Scientist: The target is 3-hydroxyacyl-ACP dehydratase from Vibrio taketomensis: MIRQLPLVTQVTRDEQICTLSMLIQPTLKYFRGHFDEFPILPGVVQLDWALHYAQDVFEQSFELCGMEVVKYQCPISPNTELLLELVWYRELNKLSFRYFDSQVSYSQGKVKLK

The starting antibody Fv, numbered sequentially along each chain, is: VH: QVQLQQSRAELARPGASVKMSCKASGYSITLYNLQWVKQRPGQALEWIGYIFAARGTTKNNQKFKDKATLTADKSSSTAYMQLSSLTSDDSAVYYCARIGYNDGYWGQGTTLTVSS VL: DIVLTQSPAILSVTPGDSVSLSCRASQSVRDYLHWYQQRSHESPRLLITYASDQASGIPSRFSGNGSGTDFTLNINSVETEDFGMYFCQQISRVPHTFGGGTKLEIK

Modelled complex:
């Protein structure tokens, strides 16, 4: 599986919480569309990135086994600078993610891990 | 273009307090943690702490717990450090810095001189 | 606190020499280590992030390696602009301590 990734510009670690500062560059393949003047980042890509980075920052192999709540409140457009917050609830085998900035909450979710 | 512009040099008396600033331009101060570093003349760099305005959190070196207070004003894109109960040991250059994966940005430094 | 020990304290070289600067951590910091250059009367400058990743705009003669507790900054063919202080910083655990520095000076 070939994935393209955002430009991660900083990682802030605080025990069980890891926050990644990102630029969502317009060159990502997920924005290519012949018919869309207002491209948005697909929700499935947001989830895929959250799992990918969680495995990196927590140094664990994660496998998704369920979704509890996933909400997409606002579209993520090209050139958006935002934060991805990851929280690993180790004893519950859950991962929480949230995409946001100081003005906007873009999406959030909680997933069950094997 | 990211830039960190620090406030002017300070001259203070023992026992006083000073508040210095670090104005960020070219990015939103809420999107990155910003660290503060002390350096006495001819000495190594000393980590004071960071502020992460997006979460409203600070992490401080315990050595500076009662010395340095870190705050930020999101609307002016400015971080602040207040140093209290000044002594001659506080005479140093103080830097703010945003350090990331591929890019590092340092302010020009604010020199503090504490003298009787 | 994690202590970073840099060696040598002073390294005297002639331009064109290749050198290695050491940073040793008192406990594992994995690859969470940065290298900085500080020329006289200047702010520090980021050289290397995460032990081995070259920062943007840094000449290719600077490289880093290591993980865990032992880290090296390499400077291939030192140029006159390279003289100054070099510091390592770990970002694995708060406080994000710096090493004591290595002075690179002209022989």
């Amino acid at each position: 599986m070939i994935r393209q990734l955002p430009l991660v510009t900083q990682v802030t670690r605080d025990e069980q919480i890891c926050t990644l500062s990102m630029l969502i560059q317009p060159t990502l393949k997920y924005f290519r569309g012949h018919f869309d003047e207002f491209p948005i980042l697909p929700g499935v890509v947001q989830l895929d990135w959250a799992l990918h980075y969680a495995q990196d920052v927590f140094e664990q192999s994660f496998e998704l086994c369920g979704m509890e709540v996933v909400k997409y409140q606002c579209p993520i457009s090209p050139n958006t600078e935002l934060l991805l917050e990851l929280v690993w609830y180790r004893e519950l085998n859950k991962l929480s993610f949230r995409y946001f900035d100081s003005q906007v909450s873009y999406s959030q979710g909680k997933v069950k891990l094997k | 273009q990211v830039q960190l512009q620090q406030s002017r040099a300070e001259l203070a008396r023992p026992g006083a307090s000073v508040k210095m600033s670090c104005k960020a331009s070219g990015y939103s101060i809420t999107l990155y943690n910003l660290q503060w570093v002390k350096q006495r003349p001819g000495q190594a760099l000393e980590w004071i702490g960071y502020i992460f305005a997006a979460r409203g959190t600070t992490k401080n070196n315990q050595k500076f717990k009662d010395k340095a207070t870190l705050t930020a004003d999101k609307s002016s894109s400015t971080a602040y450090m207040q140093l209290s109960s000044l002594t001659s040991d506080d005479s140093a250059v103080y830097y703010c810095a945003r350090i990331g994966y591929n890019d590092g940005y340092w302010g020009q430094g604010t020199t503090l001189t504490v003298s009787s | 606190d994690i202590v970073l020990t840099q060696s040598p304290a002073i390294l005297s070289v002639t331009p064109g020499d290749s050198v290695s600067l050491s940073c040793r951590a008192s406990q594992s910091v994995r690859d969470y280590l940065h290298w900085y250059q500080q020329r006289s009367h200047e702010s520090p400058r980021l050289l290397i992030t995460y032990a081995s990743d070259q920062a943007s705009g840094i000449p290719s003669r600077f490289s880093g390696n290591g993980s865990g507790t032992d880290f090296t900054l390499n400077i291939n063919s030192v140029e006159t602009e390279d003289f100054g202080m070099y510091f390592c910083q770990q970002i694995s655990r708060v406080p994000h301590t710096f090493g004591g520095g290595t002075k690179l000076e002209i022989k």

Colleague: All structures and outcomes here are computed predictions rather than measurements, and real binding may differ.

Scientist: The first mutant combines heavy Y32T, light R30S and light Y32Q. Heavy Y32 hydrogen-bonds to target T9, light R30 pairs with target E59, and light Y32 rests against target R13. Is it worse at binding than our template, the best design so far?

Colleague: Yes, it is predicted to be far worse, with no reliable placement on the target. Shortening three contacting side chains together probably removes too much support.

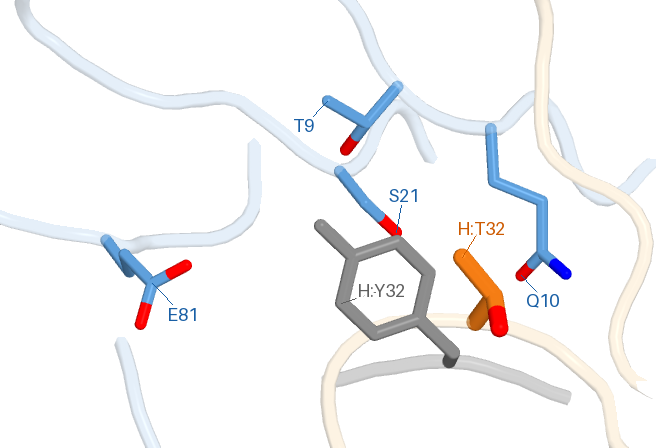
Heavy Y32T overlaid on the earlier pose near target T9, Q10 and S21, with the old side chain gray, the new orange and the target blue. The close-ups each come from a single predicted structure, whose polar contacts are dashed; the discussion ignores those that don't recur across predictions.

Scientist: Heavy Y101 touches target V8 and V11 and bonds backbone to backbone with T9, while light S92 has no steady partner. With heavy Y101V and light S92N, does the antibody bind more tightly?

Colleague: Yes, modelled binding is tighter, and this becomes the template. The valine keeps the backbone bond and lies against target V8, T9 and Q10, while the asparagine hydrogen-bonds to target R13. Either valine's fit along the strand or the added bond could help.

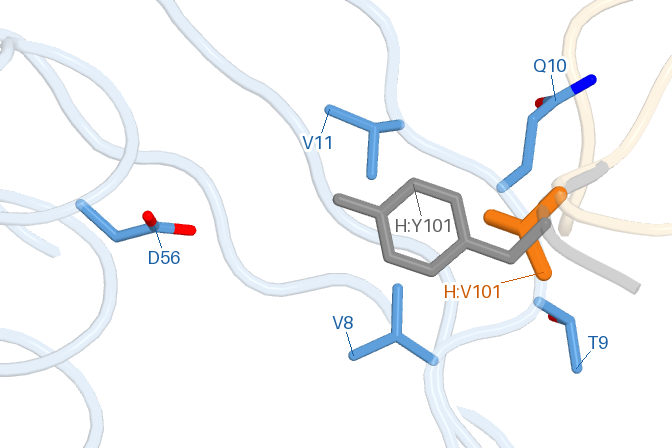
Heavy Y101V beside target V8, T9, Q10 and V11.

Scientist: Heavy R55 lies against target R98 and F100, heavy I99's backbone bonds to target Q10, and light N92 bonds to target R13. Do heavy R55E, heavy I99Y and light N92W strengthen binding?

Colleague: No, predicted binding weakens sharply, and no convincing complex forms. The two large rings may crowd the interface, though the glutamate could also contribute.

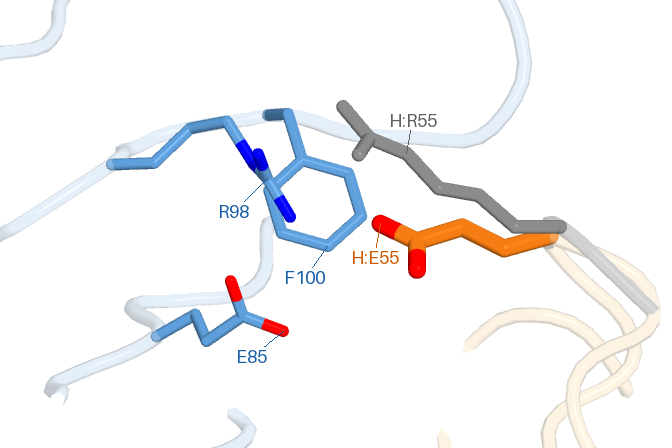
Heavy R55E overlaid on the earlier pose near target E85, R98 and F100.

Scientist: Heavy N33 hydrogen-bonds to target Q10 and T12, and heavy V101 lines target V8 through Q10. Is a mutant with heavy N33E and V101I a worse binder?

Colleague: Yes, far worse in the prediction. Both positions keep most contacts, but the glutamate lacks the side-chain bond to target Q10, the isoleucine leaves Q10, and light N92 releases target R13. This strand may have little room for longer side chains.

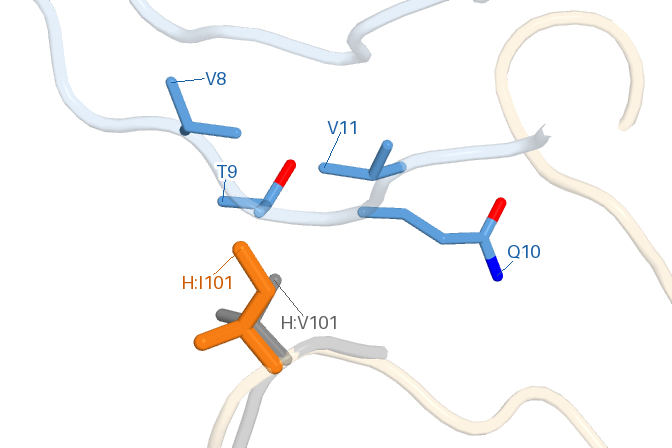
Heavy V101I beside target V8, T9, Q10 and V11.

Scientist: Heavy L31 bonds through its backbone to target S21, and heavy Y32 covers target T9, Q10 and S21. Is binding tighter with heavy L31P and Y32K?

Colleague: No, it is expected to be much weaker, and the antibody's position is uncertain. Proline may distort the loop, and lysine lacks the flat ring that covered this patch.

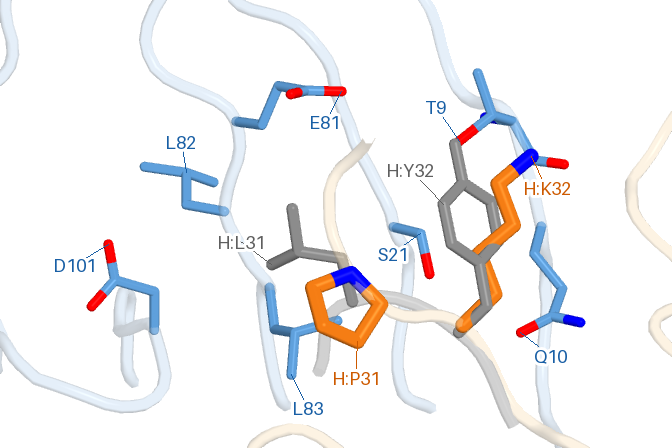
Heavy L31P and Y32K overlaid on the earlier pose near target T9, Q10, S21 and E81.

Scientist: Next are heavy N33L, light R30H and light V94Q. The asparagine bonds to target Q10 and T12, the arginine to target E59 and the D56 and V57 backbones, and the valine touches target D14. Does stronger binding result?

Colleague: No, computed binding falls steeply, leaving no trustworthy arrangement. Leucine cannot make asparagine's side-chain hydrogen bonds, which is one plausible cause.

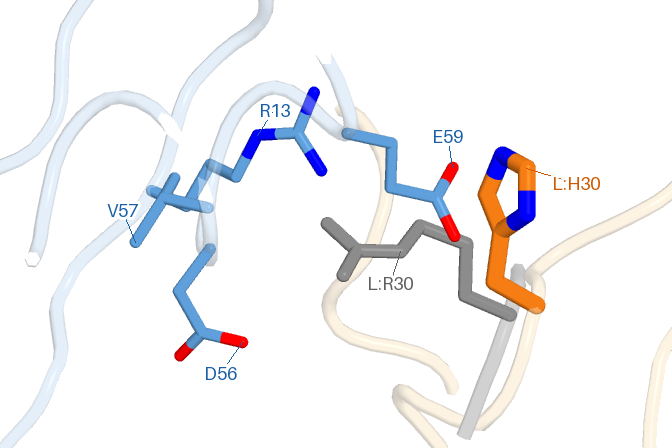
Light R30H overlaid on the earlier pose near target R13, D56, V57 and E59.

Scientist: Heavy I99 holds target Q10 through its backbone, and light D31 has no lasting contact. Do heavy I99V and light D31K make a worse binder?

Colleague: No, it is predicted to be better, and both replacements carry forward. The valine preserves the backbone bond, while the lysine forms a salt bridge with target D56. Exchanging an acid for a base near that aspartate is the likelier explanation, though neither replacement is isolated.

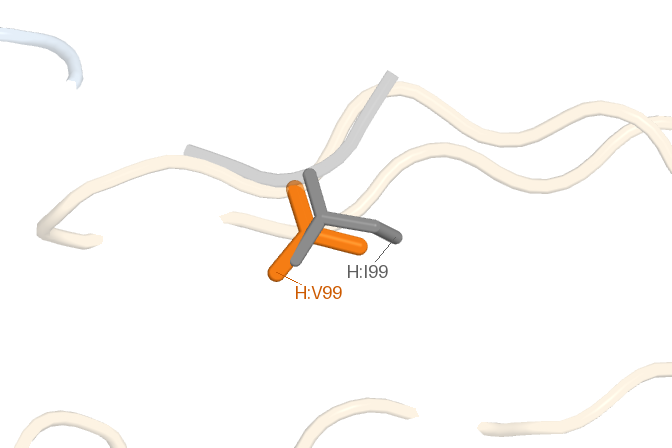
A close-up of heavy I99V.

Scientist: Heavy N33 bonds to target Q10 and T12, and light Y32 to target R13 and the V57 backbone. Does the mutant with heavy N33D and light Y32F bind more tightly?

Colleague: No, modelled binding is far weaker. The aspartate keeps both bonds, while the phenylalanine touches target R13 and V57 without bonding. Contacts alone hardly explain so large a drop; as with heavy N33E, partly burying a negative charge may be costly.

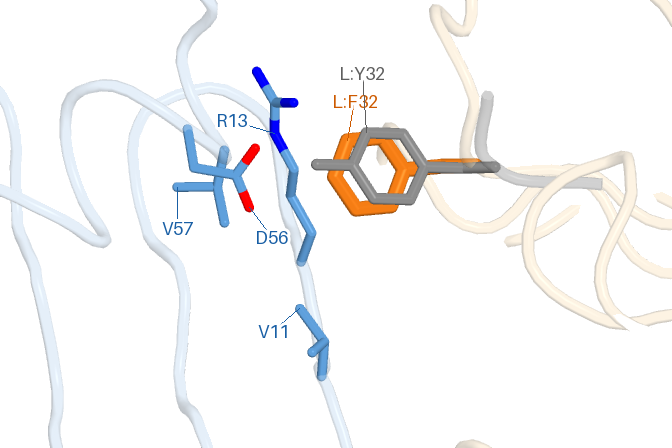
Light Y32F beside target V11, R13, D56 and V57.

Scientist: Light R30 pairs with target E59 but sits near the positive R13, and light Y50 touches target V11. Do light R30Q and Y50V bring stronger binding?

Colleague: No, predicted binding matches the template, which stays. The glutamine gives up the salt bridge but hydrogen-bonds to target R13, and the valine has no steady contact. Relief from charge repulsion may offset the losses.

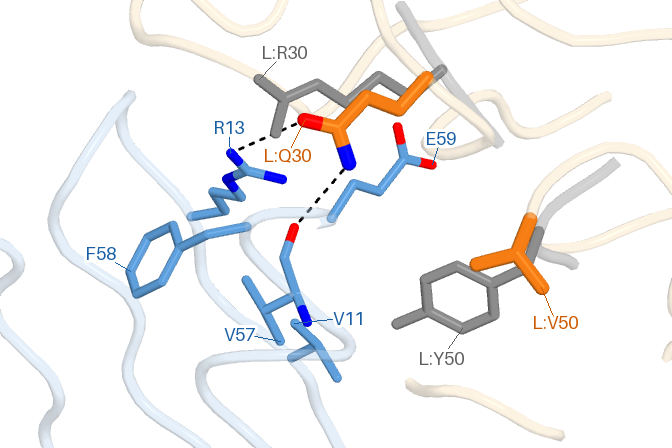
Light R30Q and Y50V beside target V11, R13, V57 and E59.

Scientist: Now heavy N33D and light Y32F come with heavy R55P. Heavy N33 and light Y32 have the bonds just described, and heavy R55 engages target T19 and E85. Is this mutant worse?

Colleague: Yes, computed binding is far worse. The antibody shifts, and none of the three new residues holds a steady contact. The repeated pair already fared badly, so the proline need not be responsible.

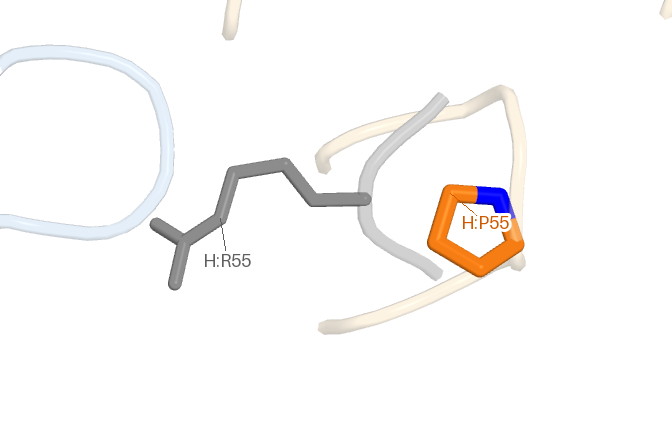
Heavy R55P, with the earlier antibody overlaid on the new pose.

Scientist: Heavy L31 touches target E81, L83 and D101, heavy F52 covers target T12, T19 and L83, and light Y32 bonds to target R13 and V57. Is binding tighter with heavy L31W, heavy F52W and light Y32N?

Colleague: No, it is expected to be much weaker. Both tryptophans reach the target but miss its L83, and the asparagine only grazes target R13. Losing that hydrophobic contact and the light-chain ring may both matter.

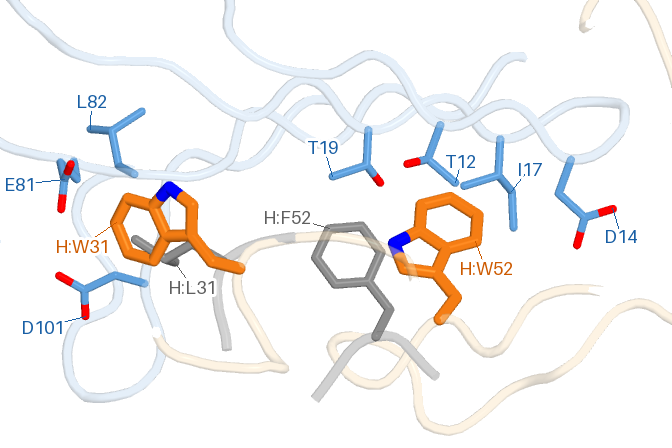
Heavy L31W and F52W beside target T12, T19, E81 and D101.

Scientist: Heavy R55 engages target T19 and E85, light D53 has no stable partner, and light H96 brushes target R13. Do heavy R55P, light D53R and light H96W strengthen binding?

Colleague: Yes, stronger binding is predicted, making this the template. The proline settles against target L83 and F100, a hydrophobic patch that plausibly suits it. The new arginine finds no steady partner, the tryptophan skims target T12 and R13, and light V94 gains a backbone bond to target D14. Any of the three replacements could contribute.

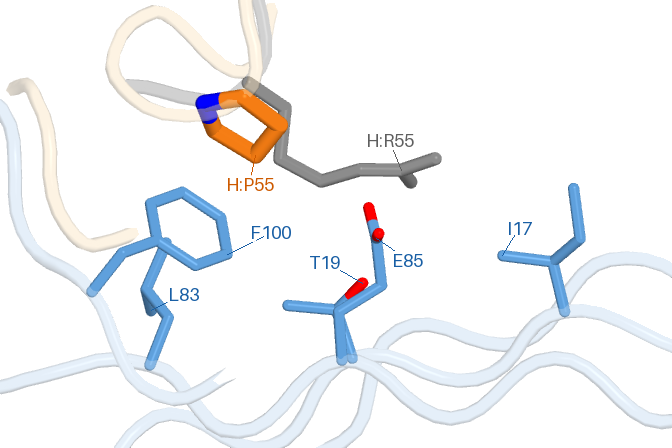
Heavy R55P beside target T19, L83, E85 and F100.

Scientist: Heavy P55 covers that patch, heavy R98 grazes target Q10, and light R30 pairs with target E59. Is a mutant with heavy P55I, heavy R98Q and light R30F worse?

Colleague: Yes, modelled binding is worse. The isoleucine touches target L83 and S102 but leaves F100, the glutamine has no steady contact, and the phenylalanine meets target R13 and E59 without a salt bridge. Heavy L31 also loses its hold on target S21, E81 and L83, suggesting disturbed heavy-chain loops.

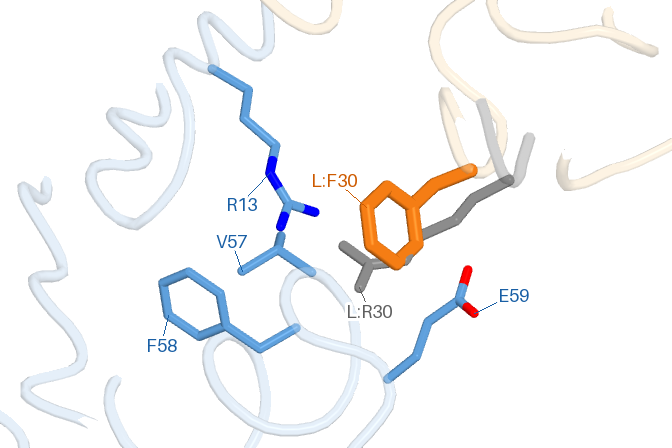
Light R30F beside target R13, V57, F58 and E59.

Scientist: Heavy Y32 bonds to target T9, light Y32 to the target's V57 backbone, and light V94 to target D14. With heavy Y32H, light Y32F and light V94T, is binding tighter?

Colleague: No, predicted binding is essentially unchanged, so the template stays. The histidine keeps the T9 bond, the phenylalanine lies against target V11 and R13, and the threonine adds a bond to D14. That gain may balance lost light-chain bonds to target V57, E59 and R13.

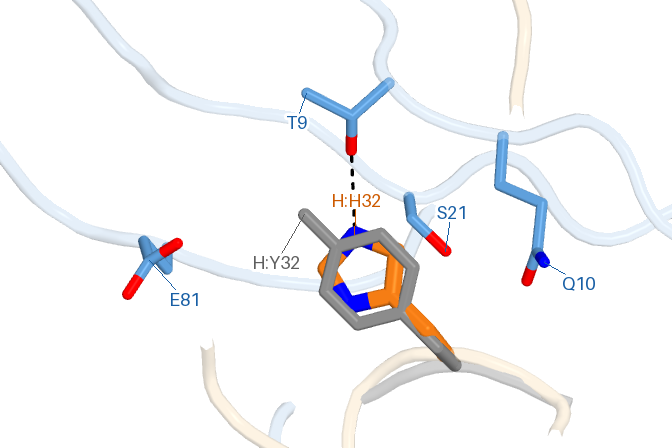
Heavy Y32H beside target T9, Q10, S21 and E81.

Scientist: Heavy F52 covers target T12, T19 and L83, while light R93 only skirts target D14 and E15. Do heavy F52L and light R93K bring stronger binding?

Colleague: No, computed binding is about level, and neither is kept. The leucine retains only target T19, and the lysine rests against target E15. A smaller hydrophobic side chain seems adequate here, unless the lysine compensates.

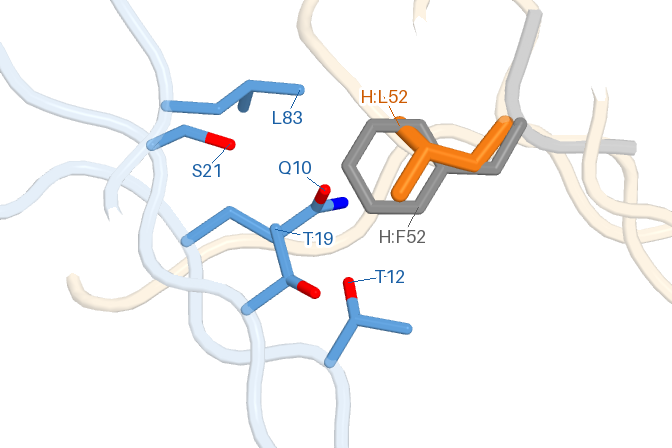
Heavy F52L beside target T12, T19 and L83.

Scientist: Light Y32 touches target R13 and bonds to V57, and light I91 brushes target V11 and R13. Do light Y32F and I91A make binding worse?

Colleague: No, it is predicted to be equivalent, and the template stands. The phenylalanine covers target V11 and R13, while the alanine just reaches R13. The hydroxyl looks dispensable here, which points toward heavy N33D in the earlier losses.

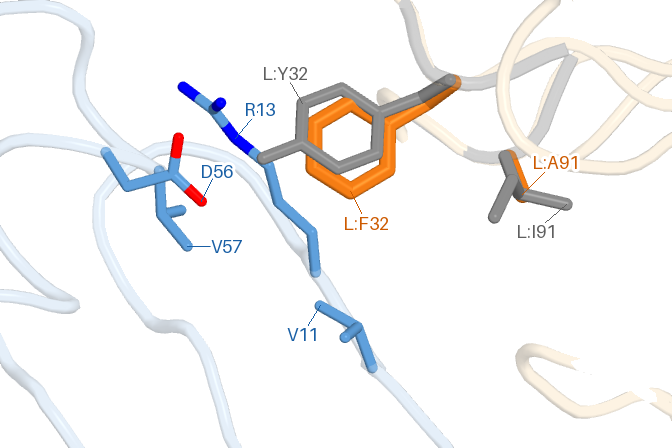
Light Y32F and I91A beside target V11, R13, D56 and V57.

Scientist: Which design is best overall?

Colleague: It carries heavy R55P, I99V and Y101V with light D31K, D53R, S92N and H96W. It has a confidently modelled interface and is predicted to bind far better than the start: VH: QVQLQQSRAELARPGASVKMSCKASGYSITLYNLQWVKQRPGQALEWIGYIFAAPGTTKNNQKFKDKATLTADKSSSTAYMQLSSLTSDDSAVYYCARVGVNDGYWGQGTTLTVSS VL: DIVLTQSPAILSVTPGDSVSLSCRASQSVRKYLHWYQQRSHESPRLLITYASRQASGIPSRFSGNGSGTDFTLNINSVETEDFGMYFCQQINRVPWTFGGGTKLEIK

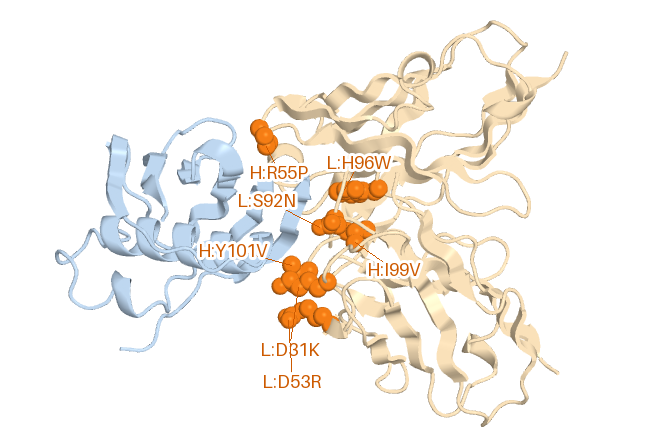
The final complex, with the target pale blue, the antibody pale orange and side chains that differ from the start as orange spheres.

Scientist: What does this target want from a binder?

Colleague: The predictions favor a close fit along target V8 to T12 and nearby S21. Heavy L31, Y32 and N33 supply a hydrophobic side chain, a hydrogen-bonding ring and a neutral amide, while compact heavy V99 and V101 add backbone bonds. Nonpolar heavy F52 and P55 suit the patch around target L83.

On the light chain, they favor a positive residue at 31 facing target D56, with an aromatic ring at 32 and a hydrogen-bond partner at 92 for target R13. Light 30 appears to accept arginine or glutamine.

They argue most consistently against replacing heavy N33, whether with an acid or leucine, and against removing the ring at position 32 of either chain. Large aromatics at heavy 31 or 99 also look risky. Every mutant combines replacements, so these single-position preferences remain inferences.